# Mutating a nanobody against a bacterial ABC-type transport auxiliary lipoprotein

The surface this nanobody covers combines a proline-containing stretch near the target's N-terminus, a hydrophobic helix end, and a charged C-terminal helix. The target is a bacterial ABC-type transport auxiliary lipoprotein component domain-containing protein, possibly just one domain of it.

Target sequence: MKNRARFGNISWAFLLTVFFVAACSTTSPVAYYTLNTLPEMQQEIPAAVMDDTLAIGVGPVEFPKFLDRPQIVTRKSQNQIQVSEFHRWAGSFPGDFSRVLAKNISILLPTDRVAVYPWGEQFSPTYRIKLNVEQFDGRLGERVVLEVTWMVTDQEGTNKLLVRKSLIEEPVSEKNYEALVVAESNALATLSRTIVEEIRRLGK

Starting nanobody: EVQLVESGGGLVQAGGSLRLSCVASGIDYDLWYMAWYRQPPGNERDWVATILRDKTYYADSVKGRFTVSRDNAKNTLYLQMNSLEPEDTATYYCWDNLYRIWGQGTLVTVSS

Computed backbone of the complex, before any changes:
């Protein structure tokens, strides 16, 4: 008659073991994101179609400290943010911003002579672009807001050629982080176009 | 809102000429980097010609016969097509590099 009690105890031990394994298997992996650049055209355009009169220095770029973190930040209300544990930037968000902005500018002018701050002594920009990001966040399934003050200077950074404020809103097509990052990339593409428009006017 | 609208397509005999227009609206800057593409019936879109500032570039198949130009006062890109051949039959599209947009296209049919 004691063998049924031992089966009950073994059954509880198996149930506890299965519970541990199931608990471990429910852990969600962390997803890592980068901002997207504009696509390059796949055309029979000669590789020498470049504007060789312009060299652009991108940066420095100032960010709010709460956005300068590995976790993707979303907006809950005007005064409240949410910080994601499972959705992260693959690198530095300000660094990714600068990289993508520089790449977009190189595509849009076009020119290969674009560098991100700090650049080496051998790079001599025609124009320097300094940026102060005031807001770059959004809500899942709603929109992203990019608010930035930016300035174009001469090579030395001493002669202010123009100052602009840009307020850009992009829809977030779905309630997920992939769509949020796409919208943020679209906002950055719009900023890139706005900057290139002004640079083209200066070059007149 | 930036839009490109092509016009000037139609039916023309081989050896004839057409001038295509692409009017850009919703912009307040000079047309800087723009291109013409064409899509022959049942085929992919092929590059035809590019203007970048003061420089022009042409596909080998149209070099010497086609000329791209612009009038910034009218925000208009042109494609002058001379010595047209039946192989030039396609829908012609305007492309703006800054906004990364296409026009709706204009059909050119070259008959023998």

Numbering is sequential along each chain, with no antibody scheme. Every structure and outcome here is computed, and none has experimental confirmation. Each trial mutates the best design so far, called the reference, and is compared with it.

## Trial 1: R53->Y

What R53->Y does, basically, is leave predicted binding as it was. In CDR2, the arginine makes a salt bridge with target D51 and a hydrogen bond to target T53. Tyrosine trades both for packing against target R200, apparently an even exchange, and is not kept.

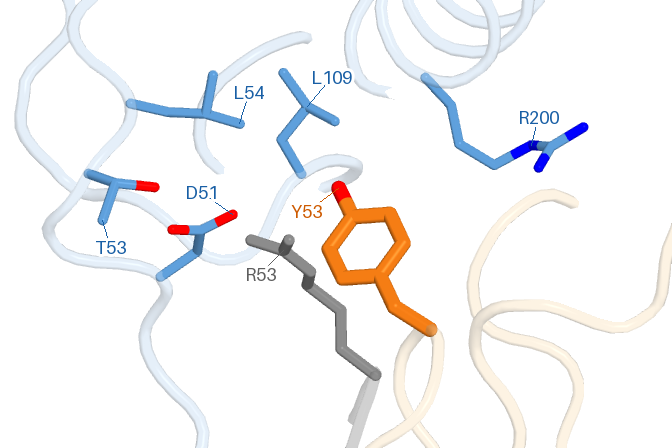
R53->Y near target D51, T53 and R200, with the old side chain gray, the new one orange and target residues blue. In every panel, a dashed line is a polar contact in that particular model; the text counts only contacts that most of the models share.

## Trial 2: Y57->N/L98->V

Predicted affinity for Y57->N/L98->V falls far below the reference. Y57 in CDR2 normally rests on target V49, and L98 in CDR3 on target L108, R193, V196 and E197. Both replacements remove hydrophobic surface, but with no reliable pose and two changes at once, neither can be singled out. Both are dropped.

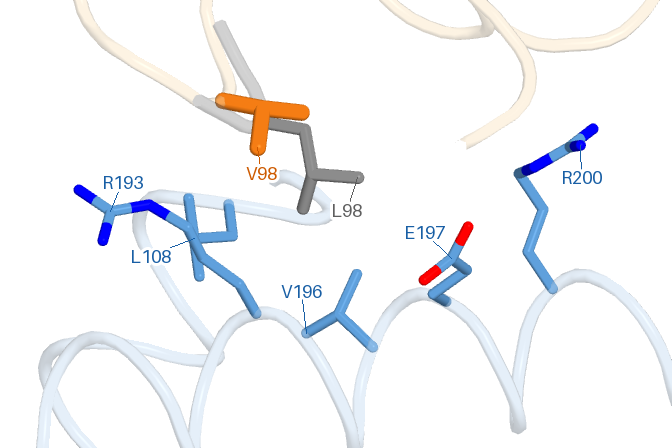
L98->V with target L108, R193, V196, E197 and R200.

## Trial 3: W32->Q

Bearing W32->Q, the binder is predicted to bind with about the same strength. This CDR1 tryptophan hydrogen-bonds to the backbone of target L109 and lies against target R200. Glutamine keeps only the R200 contact, which seems enough in this design. W32 stays.

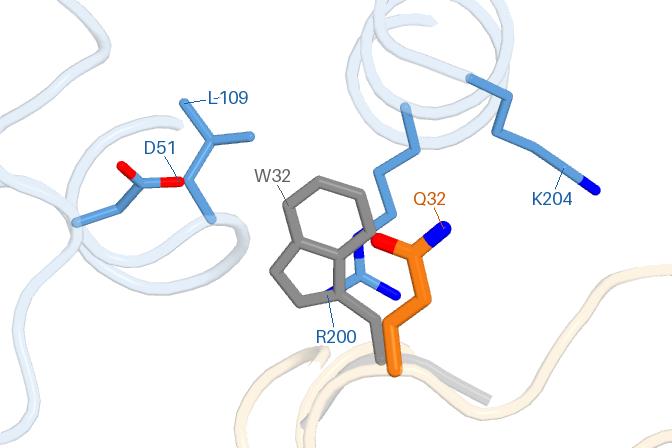
W32->Q beside target L109, R200 and K204.

## Trial 4: R53->G

With R53->G, the modelled association seems to hold. Glycine gives up the links to target D51 and T53 and makes no lasting contact of its own. Those polar interactions probably earn little, as is common where water competes for them. The reference is unchanged.

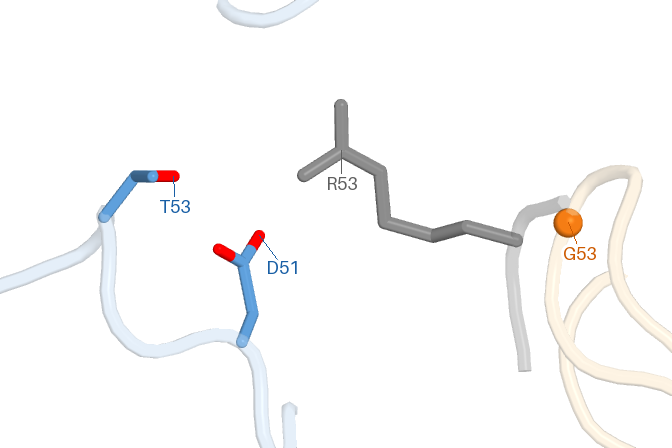
R53->G with target D51 and T53.

## Trial 5: R100->K

R100->K reduces predicted binding and is dropped. The CDR3 arginine hydrogen-bonds to the backbone of target P39, while lysine only grazes target P39, I107, L108 and R193. Framework W102 also comes off target M41. Positive charge alone is evidently not enough here.

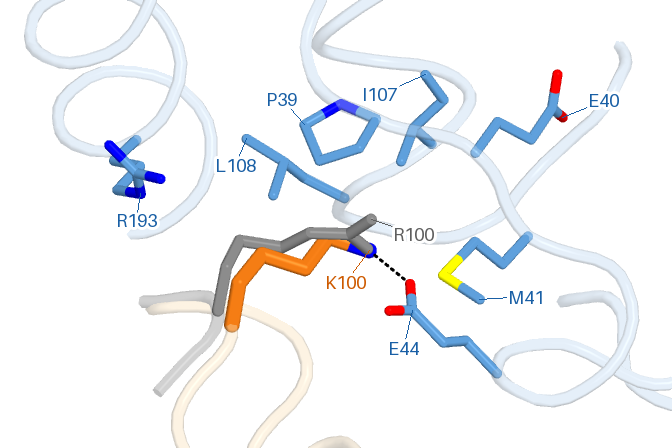
R100->K among target P39, I107, L108 and R193.

## Trial 6: D28->L

For D28->L, computed affinity shows no real departure from the reference. The CDR1 aspartate forms a salt bridge and a backbone hydrogen bond with target R201, but also sits near the like-charged target E197. Leucine merely brushes R201, so losing attraction and repulsion together may cancel out. D28 stays.

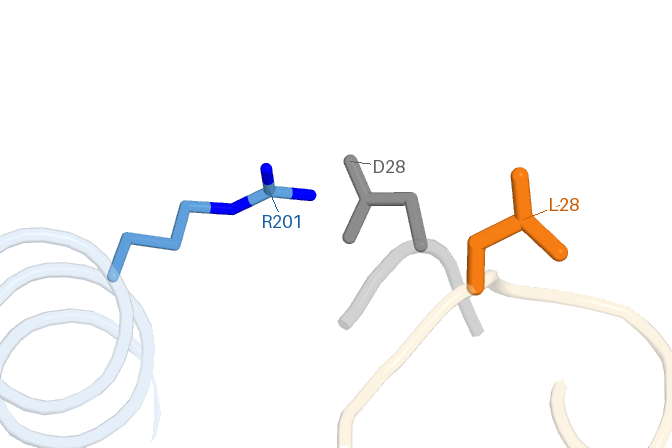
D28->L next to target R201.

## Trial 7: L98->R/R100->F

Bearing L98->R/R100->F, the binder is predicted to bind far less strongly. No trustworthy pose emerges, so the new CDR3 contacts are unknown. Putting a charge against target L108 and V196 is plausibly costly, but the bond from R100 to target P39 is sacrificed too. Neither mutation is kept.

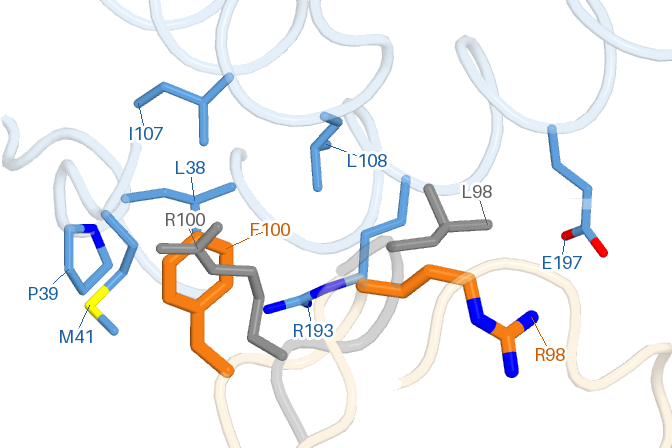
L98->R/R100->F with target L38, P39, L108, R193 and E197.

## Trial 8: Y57->I

With Y57->I, the predicted association seems to hold. Tyrosine packs on target V49, and isoleucine reaches target I45 and P46 as well, while binder L98 loses touch with target L108. An aromatic ring appears optional on this nonpolar patch. The reference keeps Y57.

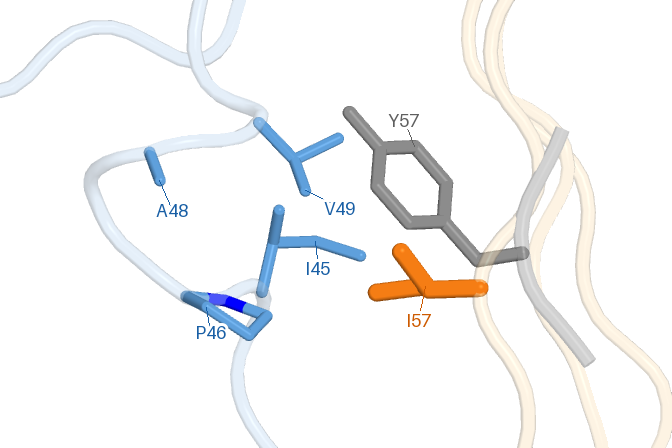
Y57->I against target I45, P46 and V49.

## Trial 9: R53->G/R100->F

What R53->G/R100->F does is lower predicted binding, so the pair is dropped. G53 again makes no steady contact, and since it was neutral alone, suspicion falls on F100. The ring replaces the hydrogen bond to target P39 with packing on target L38, P39 and L108. However, binder N97 loses its bond to the backbone of target I107, and binder L98 leaves target L108, suggesting that the ring crowds its CDR3 neighbours.

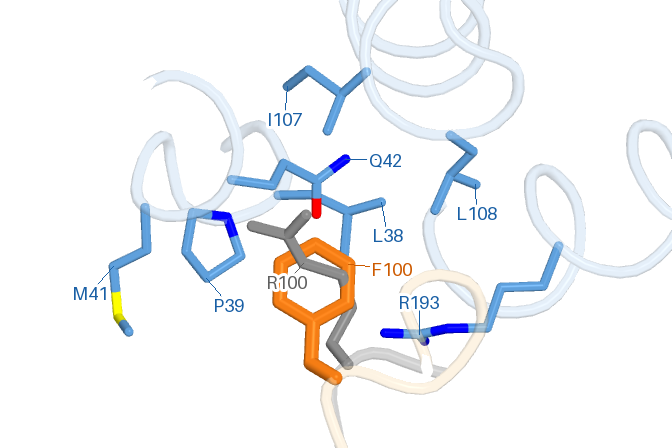
R100->F among target L38, P39, I107 and L108.

## Trial 10: Y29->R/T50->F

Predicted affinity for Y29->R/T50->F improves on the reference. In CDR1, Y29 only skims target E197 and R200, whereas arginine forms a salt bridge with E197. In CDR2, T50 has no stable contact, whereas phenylalanine covers target I45, P46 and V49.

Binder W32 also gains packing on target L109 and V196, and framework Y37 bonds to the backbone of target E44, though binder D30 loses its salt bridge with target K204. Both mutations suit their surroundings, and the credit cannot be split. The pair becomes the reference.

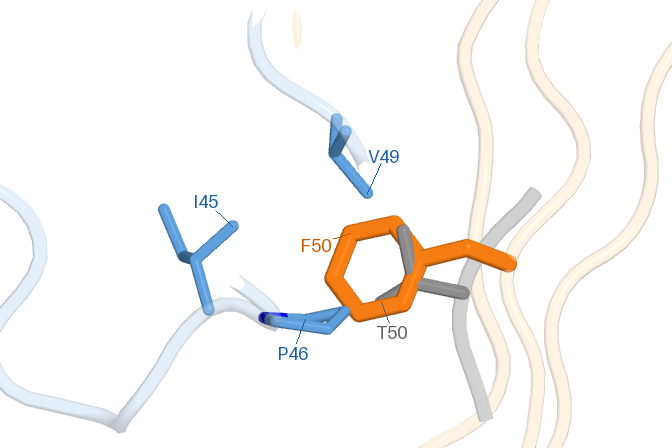
T50->F against target I45, P46 and V49.

## Trial 11: W32->F

Bearing W32->F, the binder is predicted to bind less strongly. Tryptophan now spans target L109, V196 and R200, and the smaller ring keeps only R200. Glutamine was tolerated with that same lone contact, but before tryptophan had gained this extra packing, so there may now be more to lose. W32 stays.

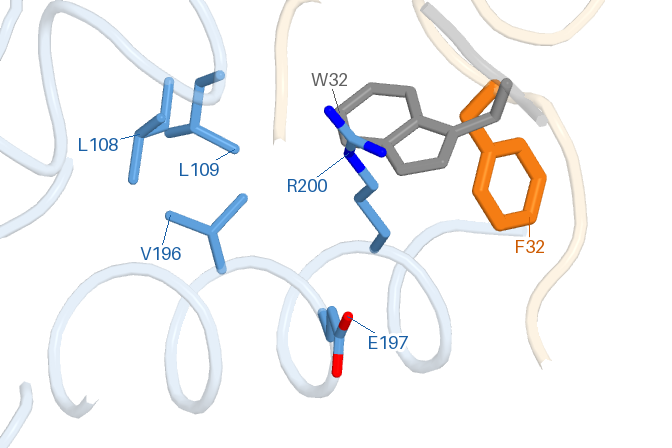
W32->F near target L109, V196 and R200.

## Trial 12: R100->L

With R100->L, the predicted association seems to improve. Arginine bonds to the backbone of target P39 and leans on target I107. Leucine gives up the bond but nestles among target L38, P39, I107 and L108. Binder N97 loses its bond to target L108 while keeping the one to I107.

This nonpolar site probably suits a branched aliphatic side chain better than charged lysine or rigid phenylalanine, although those were tested on the starting design. L100 is carried forward.

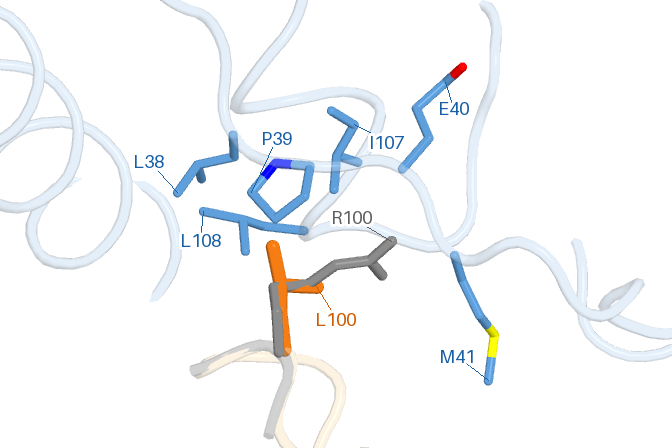
R100->L among target L38, P39, I107 and L108.

## Trial 13: L52->V

What L52->V does, basically, is boost predicted binding. Both side chains at this CDR2 position pack on target P110, so the direct contact does not explain the gain. The shorter valine may make room, since binder W32 now reaches P110 and binder R53 no longer sits close to the positive charge of target R200. V52 joins the reference.

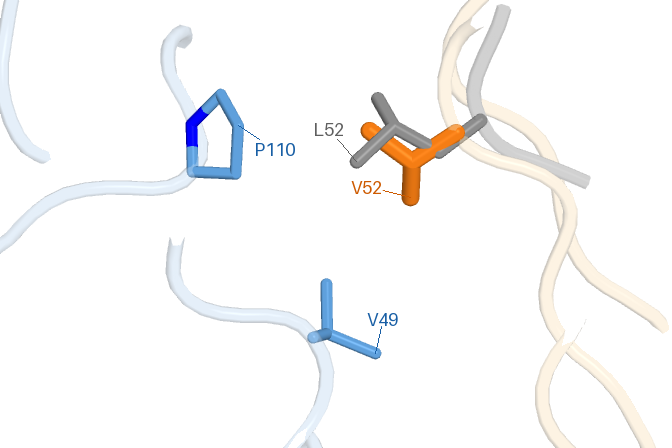
L52->V with target V49 and P110.

## Trial 14: Y57->V

For Y57->V, computed affinity stays level with the reference. Valine keeps tyrosine's contacts with target A48 and V49 and adds target P46, while binder K55 gains hydrogen bonds to the backbone of target A48 and M50. As with isoleucine, extra contacts bring no clear benefit, and Y57 remains.

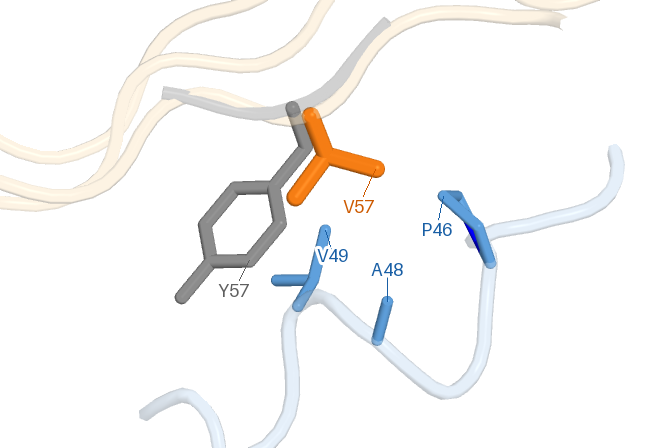
Y57->V against target P46, A48 and V49.

## Trial 15: W32->G

Bearing W32->G, the binder is predicted to bind far less strongly. Glycine keeps none of tryptophan's packing on target L109, P110 and R200. Binder R29 also loses its salt bridge with target E197, and binder V52 comes off P110, suggesting that tryptophan supports the surrounding interface. The mutation is dropped.

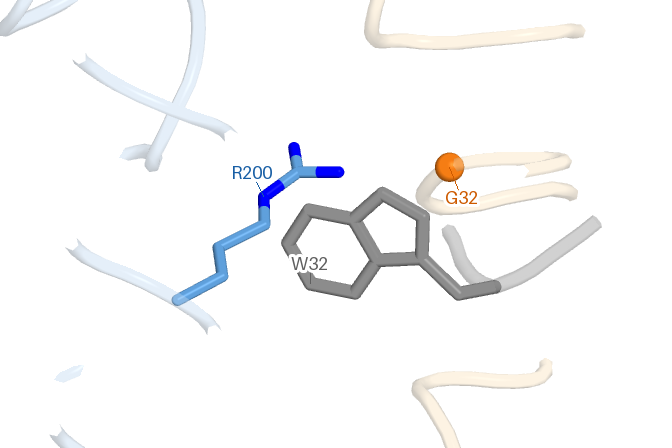
W32->G near target R200, with the old binder laid onto the new pose.

## The final design

The best design carries Y29->R/T50->F/L52->V/R100->L. It is predicted to bind far better than the start, with a confidently modelled interface.

Final sequence: EVQLVESGGGLVQAGGSLRLSCVASGIDRDLWYMAWYRQPPGNERDWVAFIVRDKTYYADSVKGRFTVSRDNAKNTLYLQMNSLEPEDTATYYCWDNLYLIWGQGTLVTVSS

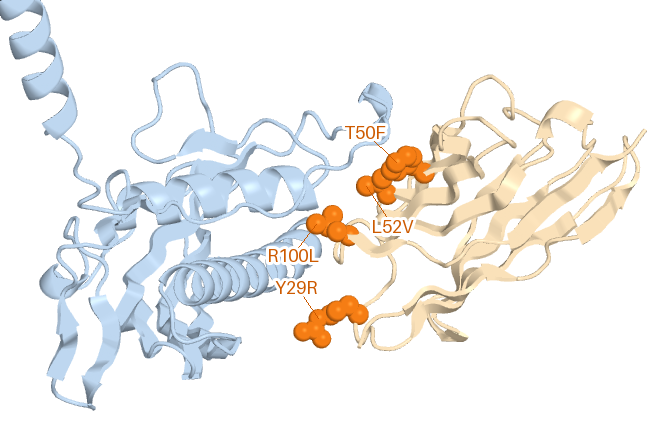
The final complex, with the target pale blue, the binder pale orange and side chains that differ from the start as orange spheres.

## What this target wants

The predictions favor well-fitted hydrophobic packing. On the binder, that means leucine at 100 against target L38, P39, I107 and L108, tryptophan at 32 across target L109, P110 and R200, and a compact valine at 52 beside target P110. They also favor F50 over target I45, P46 and V49 together with R29 opposite target E197, a pair tested only jointly.

Binder L98 looks worth preserving, since both designs that replace it fare far worse, though each has a second mutation. Binder positions 28 and 53 tolerate the changes tried, and 57 accepts tyrosine, isoleucine or valine. The predictions argue against lysine and probably phenylalanine at 100, and against shrinking W32 once it is packed into the improved interface.